Q: What chemical problem does this site pose for a binder?

A: The target, dephospho-CoA kinase from unclassified Elusimicrobiota, presents a largely helical surface where hydrophobic side chains lie beside charged ones. A binder has to cover the former while accommodating the latter.

Q: The target sequence is: MRIIGLTGGIASGKSLVLNEFQRVGISIISADAIAREIFYKKDVLIEVKKIFGTVDRNRIANIIFSNSKKKKLLEKIIHPKVVFELRKQIDKLRKRKLKIVIVDIPLLYEVGLEYLFNKIIVVNCSKEQQIERLIKRDKISIKEALKKIKSQITLSNKINKADYVIDNKDTKSKIKKEVKKILDKIL

The starting minibinder, 64 residues long, is: MPPRDLTLEERIAIVRERVEEAEDPWDALEELEKLFEWFGGLTLDEFFELFRAFAEAIREKRRR

Modelled complex:
């Protein structure tokens, strides 16, 4: 079974690409869904409350944005558990003899998980599109949108490391062609 | 069999050997889970250091 990582930049339009893979019958594993499940486990909540004094995800997100020490503590608790759960879900799909699985990891390069994947797909768009989509989606200023973009590894650097790039700059019909082209190369 | 009193460095060496022998990172990750059970009694810092050594060993192997 081929285990393919999928990532992109903030607001790059990964959902359109993921929807196309799902439409053609490819199985998707969501790292965000796994991380959310792990966060609410009793043993994890106990440790989170010790570190942050709260279990509110929004308050914790604000704290780790400005506190690198607490960010590292959270990563030590969560990161290995996410990776082991990914392995368990992948093992279940191997037993079903599926040929491909796409693992969606929004922060794949930022959390240093690239070493786990045979191939990595990066969903690309223009910086202008990222800004426009962030402002509309999150109802934030241009200044705040630029801060969010700067908080991540640049999309340009991710593209340089990627095995495949899907451009989400133009139209949805191009996404269908790009997904088919990638699947023809992998299959 | 339970391990003797292995040092962290000896445990890292075992992790790196299992990575070298494995066919892919996900098979290596299964072996790492078995090693964590076998070592037993790991502190959070020891667990993280072994996991970091694992990730680095995979990256080194892939560069070859």
């Amino acid at each position: 079974m081929r285990i393919i990582g999928l990532t992109g930049g903030i607001a790059s339009g990964k959902s359109l690409v993921l929807n196309e893979f799902q439409r053609v019958g490819i199985s998707i594993i969501s790292a965000d869904a796994i991380a959310r499940e792990i966060f609410y486990k009793k043993d994890v909540l106990i440790e989170v409350k010790k570190i942050f004094g709260t279990v509110d995800r929004n308050r914790i997100a604000n704290i780790i944005f400005s506190n690198s020490k607490k960010k590292k503590l959270l990563e030590k608790i969560i990161h290995p558990k996410v990776v082991f759960e990914l392995r368990k879900q992948i093992d279940k799909l191997r037993k079903r003899k599926l040929k491909i699985v796409i693992v969606d990891i929004p922060l794949l390069y930022e959390v240093g998980l690239e070493y786990l994947f045979n191939k990595i797909i990066v969903v690309n768009c223009s910086k202008e599109q990222q800004i426009e989509r962030l402002i509309k989606r999150d109802k934030i200023s241009i200044k705040e949108a630029l801060k969010k973009i700067k908080s991540q590894i640049t999309l340009s650097n991710k593209i340089n490391k990627a095995d495949y790039v899907i451009d989400n700059k133009d139209t949805k019909s191009k996404i269908k062609k790009e997904v088919k082209k990638i699947l023809d190369k992998i299959l | 069999m339970p391990p003797r009193d292995l040092t962290l460095e000896e445990r890292i060496a075992i992790v790196r050997e299992r990575v070298e022998e494995a066919e892919d990172p996900w098979d290596a990750l299964e072996e790492l889970e078995k090693l964590f059970e076998w070592f037993g009694g790991l502190t959070l810092d020891e667990f993280f250091e072994l996991f970091r050594a694992f990730a680095e060993a995979i990256r080194e192997k892939r560069r070859r």

How do they meet?

A: Binder helix 2 lies against target Phe84, Arg87 and Leu116, while helix 3 stretches from target Lys76 to Tyr115. All structures and outcomes here are computed, with no experiment behind them. Each round makes substitutions in the reference, the best binder so far, and is compared with it.

Q: What happens with p.Leu32Asp, p.Phe36Tyr and p.Phe47Leu?

A: They are predicted to destabilize the complex greatly. All three original side chains touch target Phe84, and the variant cannot be placed reliably. A carboxylate beside that ring may be costly, but this round cannot separate the substitutions.

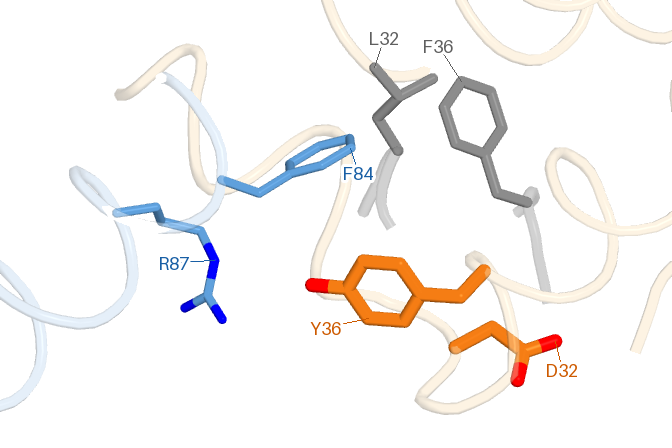
Binder p.Phe36Tyr and p.Leu32Asp are overlaid on the reference pose, with old side chains gray, new ones orange, and target Phe84 and Arg87 blue. Each close-up shows one of several predicted models, with close polar atoms joined by dashes; the text follows the consensus of the predictions, so the two can differ.

Q: And p.Asp27Tyr, in helix 2?

A: It is predicted to be tolerated, with no real gain, so the reference stays. Aspartate forms a salt bridge with target Arg94, whereas tyrosine rests against that arginine. One interaction may compensate for the other.

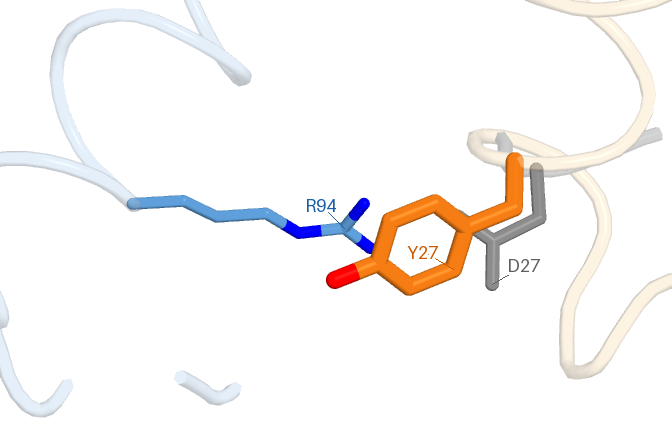
Binder p.Asp27Tyr is shown with target Arg94.

Q: What about p.Glu33Ile?

A: The calculation strongly disfavors it. This helix 2 glutamate touches target Phe84 and pairs with target Arg87; with isoleucine, no dependable arrangement emerges. The charge pairing probably matters more than added hydrophobicity.

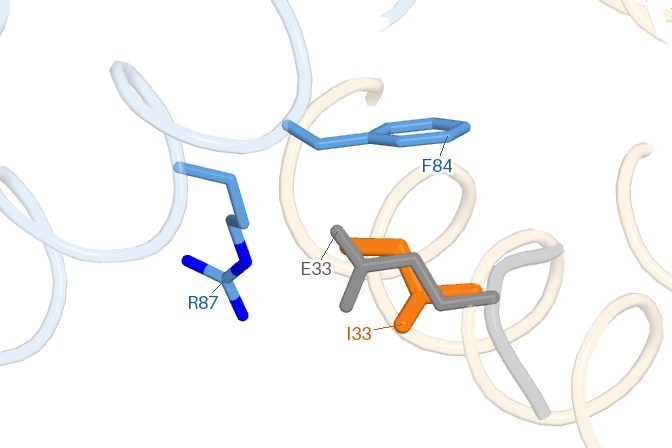
Binder p.Glu33Ile appears beside target Phe84 and Arg87.

Q: How do p.Leu32Tyr, p.Phe36Val and p.Phe48Ser fare?

A: They are computed to be about neutral and are not kept. Binder Tyr32 still meets target Phe84, and Ser48 still meets target Lys76. Val36 loses steady contact, and binder Phe51 leaves target His79 and Phe84. Rings at 36 and 48 seem dispensable in this combination.

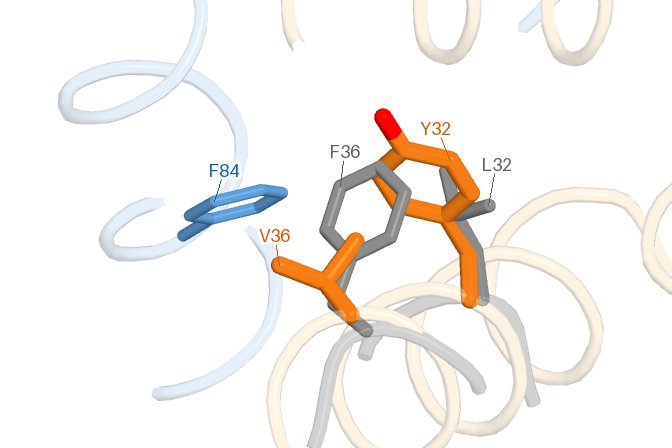
Binder p.Leu32Tyr and p.Phe36Val are drawn with target Phe84.

Q: What of p.Arg11Lys, p.Phe48Trp and p.Ala55Pro?

A: The calculation neither favors nor disfavors them, so the reference holds. Position 11, in helix 1, has no lasting target contact either way. In helix 3, Trp48 extends beyond target Lys76 to Glu75, His79 and Pro80, and Pro55 keeps alanine's contact with target Tyr115. Wider coverage brings no evident benefit.

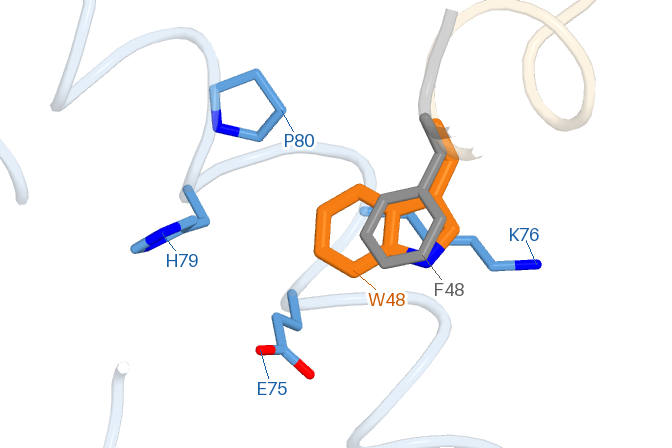
Binder p.Phe48Trp is shown with target Glu75, Lys76, His79 and Pro80.

Q: What does p.Leu29Gln do?

A: It is computed to be very unfavorable. The helix 2 leucine sits against target Val83, Phe84 and Arg87. Glutamine loses Phe84, as do binder Leu32 and Phe51, while binder Glu30 comes near the similarly charged target Asp91. A polar amide seems to unsettle the hydrophobic cluster.

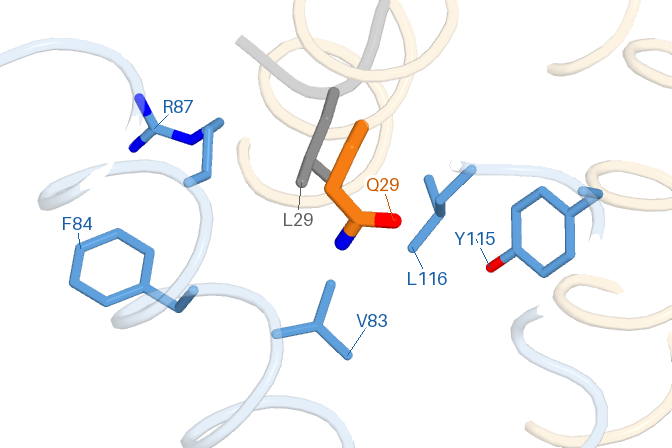
Binder p.Leu29Gln appears with target Val83, Phe84, Arg87, Tyr115 and Leu116.

Q: And p.Asp24Asn, p.Leu29Glu and p.Leu32Phe together?

A: They are predicted to be severely damaging. No trustworthy binding geometry results. The loop residue Asp24 gives up the charge that pairs with target Arg94, and both leucines beside target Phe84 are replaced. Polarity at 29 is again a plausible cause, though not isolated here.

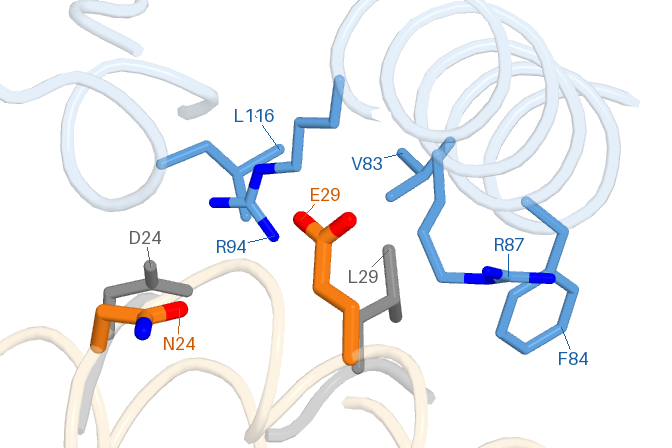
Binder p.Leu29Glu and p.Asp24Asn are overlaid on the reference pose near target Val83, Phe84, Arg87 and Arg94.

Q: How about p.Arg62Asn, near the end of helix 3?

A: It is predicted to be tolerated, without displacing the reference. Arginine leans on target Tyr115 and hydrogen-bonds to the backbone of Tyr115 and Phe117. Asparagine retains only the Tyr115 bond, which apparently suffices.

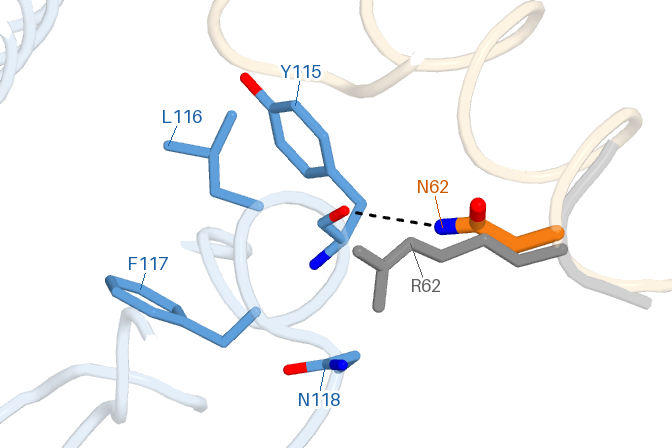
Binder p.Arg62Asn is drawn with target Tyr115, Leu116, Phe117 and Asn118.

Q: What follows from p.Glu33Arg, p.Arg59Lys and p.Arg62Met?

A: The set is heavily disfavored by the calculation. Its placement is uncertain, so only the old contacts offer clues: binder Glu33 pairs with target Arg87, Arg59 pairs with target Glu114, and both binder arginines hydrogen-bond to target backbone. Reversing the charge beside Arg87 could cause repulsion, but the other substitutions may contribute.

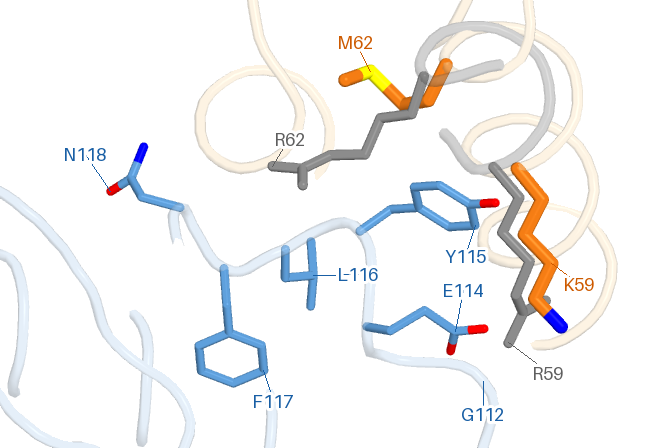
Binder p.Arg62Met and p.Arg59Lys appear with target Gly112, Glu114, Tyr115 and Phe117.

Q: And p.Pro25Leu, at the start of helix 2?

A: It is predicted to destabilize the complex. Leucine keeps proline's contact with target Leu116, but binder Trp26 loses its hydrogen bond to that residue's backbone and its contact with target Phe117. Binder Phe51 also leaves target His79. Proline may help position the neighboring tryptophan.

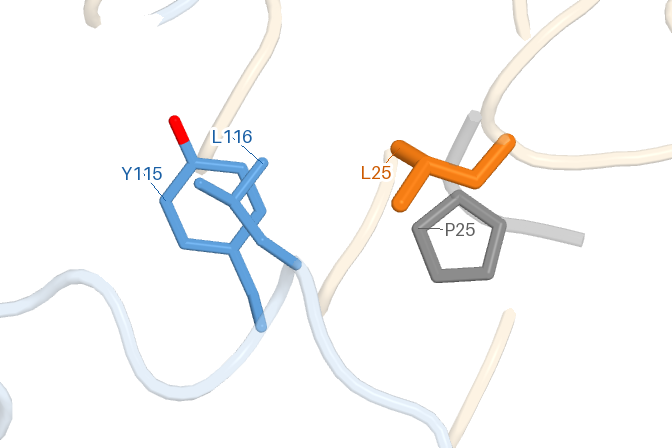
Binder p.Pro25Leu is shown beside target Tyr115 and Leu116.

Q: What about p.Leu44Pro, p.Phe48Arg and p.Ala55Arg in helix 3?

A: They are computed to make little difference and are left behind. Position 44 trades a glancing contact with target Lys76 for one with target Glu47. Arg48 and Arg55 preserve the contacts with target Lys76 and Tyr115, respectively, although binder Phe51 loses target His79. These positions appear permissive.

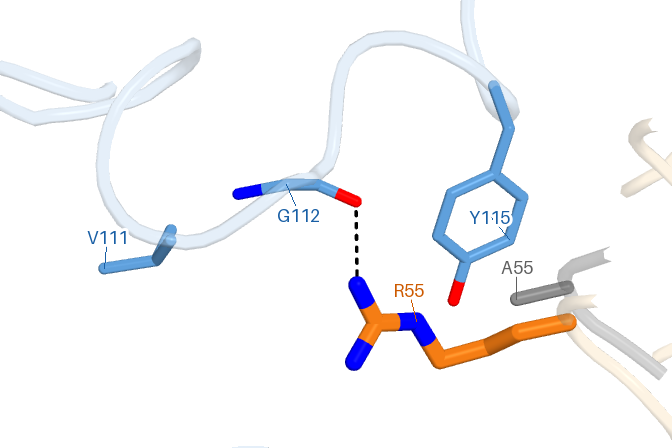
Binder p.Ala55Arg is drawn with target Val111, Gly112 and Tyr115.

Q: How does p.Phe47Leu fare alone?

A: It is predicted to stabilize the complex, and this variant becomes the reference. In helix 3, phenylalanine touches target Pro80 and Phe84, while leucine touches only Pro80. The smaller side chain may ease crowding, though the contacts alone do not explain the gain. This also suggests that the first round's damage involves the substitutions at 32 or 36.

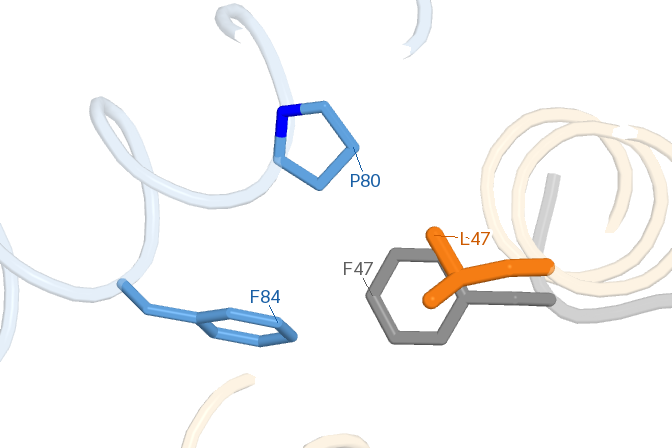
Binder p.Phe47Leu appears with target Pro80 and Phe84.

Q: With Leu47 in place, what does p.Leu32Trp do?

A: The calculation disfavors it sharply. Tryptophan still touches target Phe84, but the reference's salt bridges from binder Glu33 to target Lys88 and from binder Arg59 to target Glu114 disappear, as does binder Leu44's contact with target Lys76. The bulky indole may shift the binder.

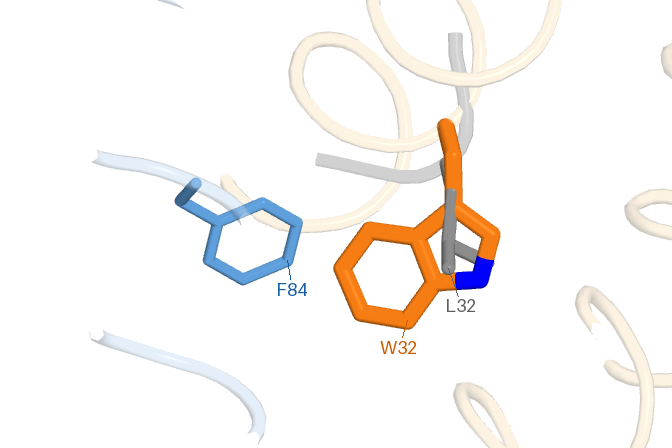
Binder p.Leu32Trp is shown with target Phe84.

Q: And p.Leu29Arg, p.Phe48Ile and p.Phe54Val?

A: Together they are computed to be highly unfavorable. The variant has no credible docked position. Arginine puts charge where leucine meets target Val83 and Phe84, while the other substitutions remove rings next to target Lys76 and Tyr115. Position 29 is a likely but unproven cause.

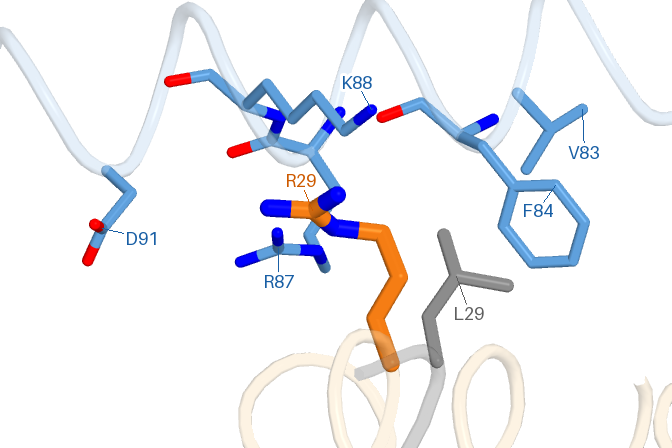
Binder p.Leu29Arg is overlaid on the reference pose near target Val83, Phe84, Arg87, Lys88 and Asp91.

Q: What happens with p.Glu30Arg, in helix 2?

A: It is predicted to be tolerated, leaving the reference unchanged. Arginine keeps the contact with target Arg87 and gains a salt bridge to target Asp91, but nearby positive charge on target Arg87 and Arg94 may offset that. Binder Leu44 also loses target Lys76.

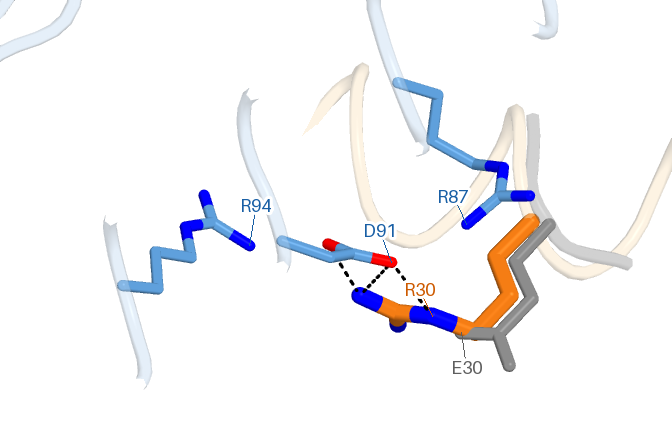
Binder p.Glu30Arg is drawn with target Arg87, Asp91 and Arg94.

Q: What if p.Glu30Arg comes with p.Leu29Val and p.Arg62Lys?

A: The combination is predicted to be advantageous, and all three enter the reference. Val29 keeps leucine's contacts with target Val83, Phe84 and Arg87, and Arg30 again pairs with target Asp91. Lys62 retains the backbone bonds to target Tyr115 and Phe117 but drops the reference's bond to target Asn118, while binder Glu33 loses its bridge to target Lys88. Since Arg30 alone is neutral, the gain seems to need at least one companion, but the contacts do not reveal which.

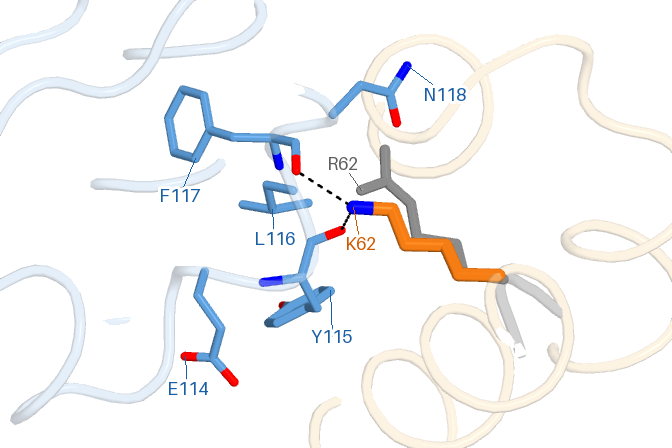
Binder p.Arg62Lys appears with target Glu114, Tyr115, Leu116, Phe117 and Asn118.

Q: How about p.Trp26Phe, p.Ile58Leu and p.Lys62Leu?

A: They are predicted to destabilize the complex severely and are discarded. The variant cannot be positioned with confidence. Binder Trp26 nestles among target Ile3, Leu86, Arg87, Ile90, Leu116 and Phe117, and Ile58 touches target Tyr115. The Phe26 and Leu62 side chains cannot donate their predecessors' hydrogen bonds to target backbone, a plausible cost, although no substitution is isolated.

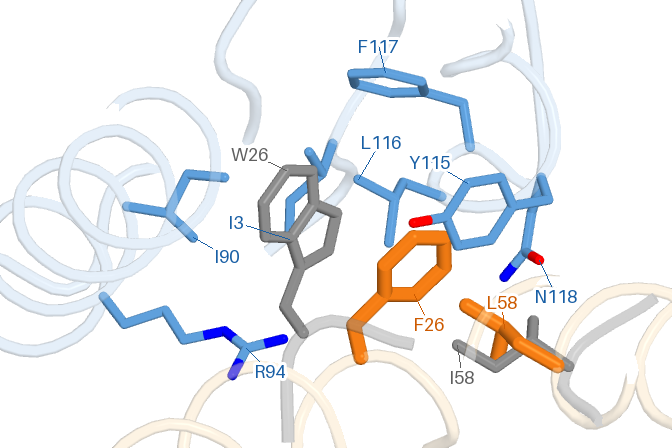
Binder p.Trp26Phe and p.Ile58Leu are overlaid on the reference pose near target Ile3, Ile90, Tyr115, Leu116 and Phe117.

Q: Which design comes out best overall?

A: The one carrying p.Leu29Val, p.Glu30Arg, p.Phe47Leu and p.Arg62Lys. It is computed to be far more favorable than the start, with a confidently predicted interface.

Its sequence is: MPPRDLTLEERIAIVRERVEEAEDPWDAVRELEKLFEWFGGLTLDELFELFRAFAEAIREKKRR

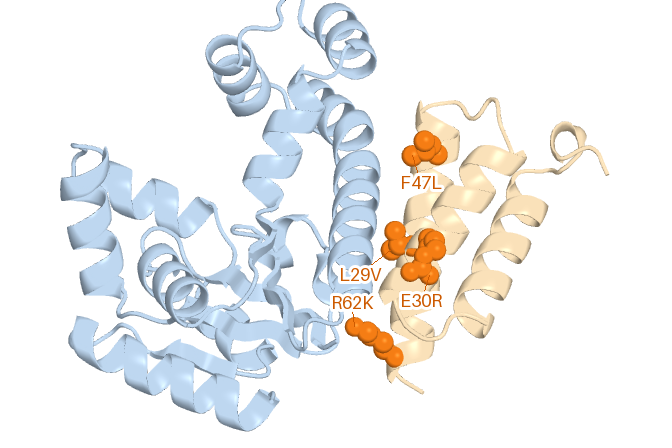
The whole complex is shown with the target pale blue, the binder pale orange, and side chains that differ from the start as orange spheres.

Q: What does this target want from a binder?

A: The predictions favor hydrophobic cover of moderate size around target Pro80, Val83 and Phe84: valine or leucine at binder position 29 and leucine at 32 and 47, alongside Phe51. They favor keeping Pro25 and, less certainly, Trp26 against target Leu116, with Glu33 paired to target Arg87. Helix 3 covers target Tyr115, and a hydrogen-bond donor at binder position 62 appears to suit the backbone there. Binder positions 27, 30, 48 and 55 accept varied chemistry.

The calculation disfavors polar or charged residues at 29, tryptophan at 32 and loss of the acid at 33. Aspartate at 32 and nonpolar residues at 62 also look risky, although that evidence comes only from combined substitutions.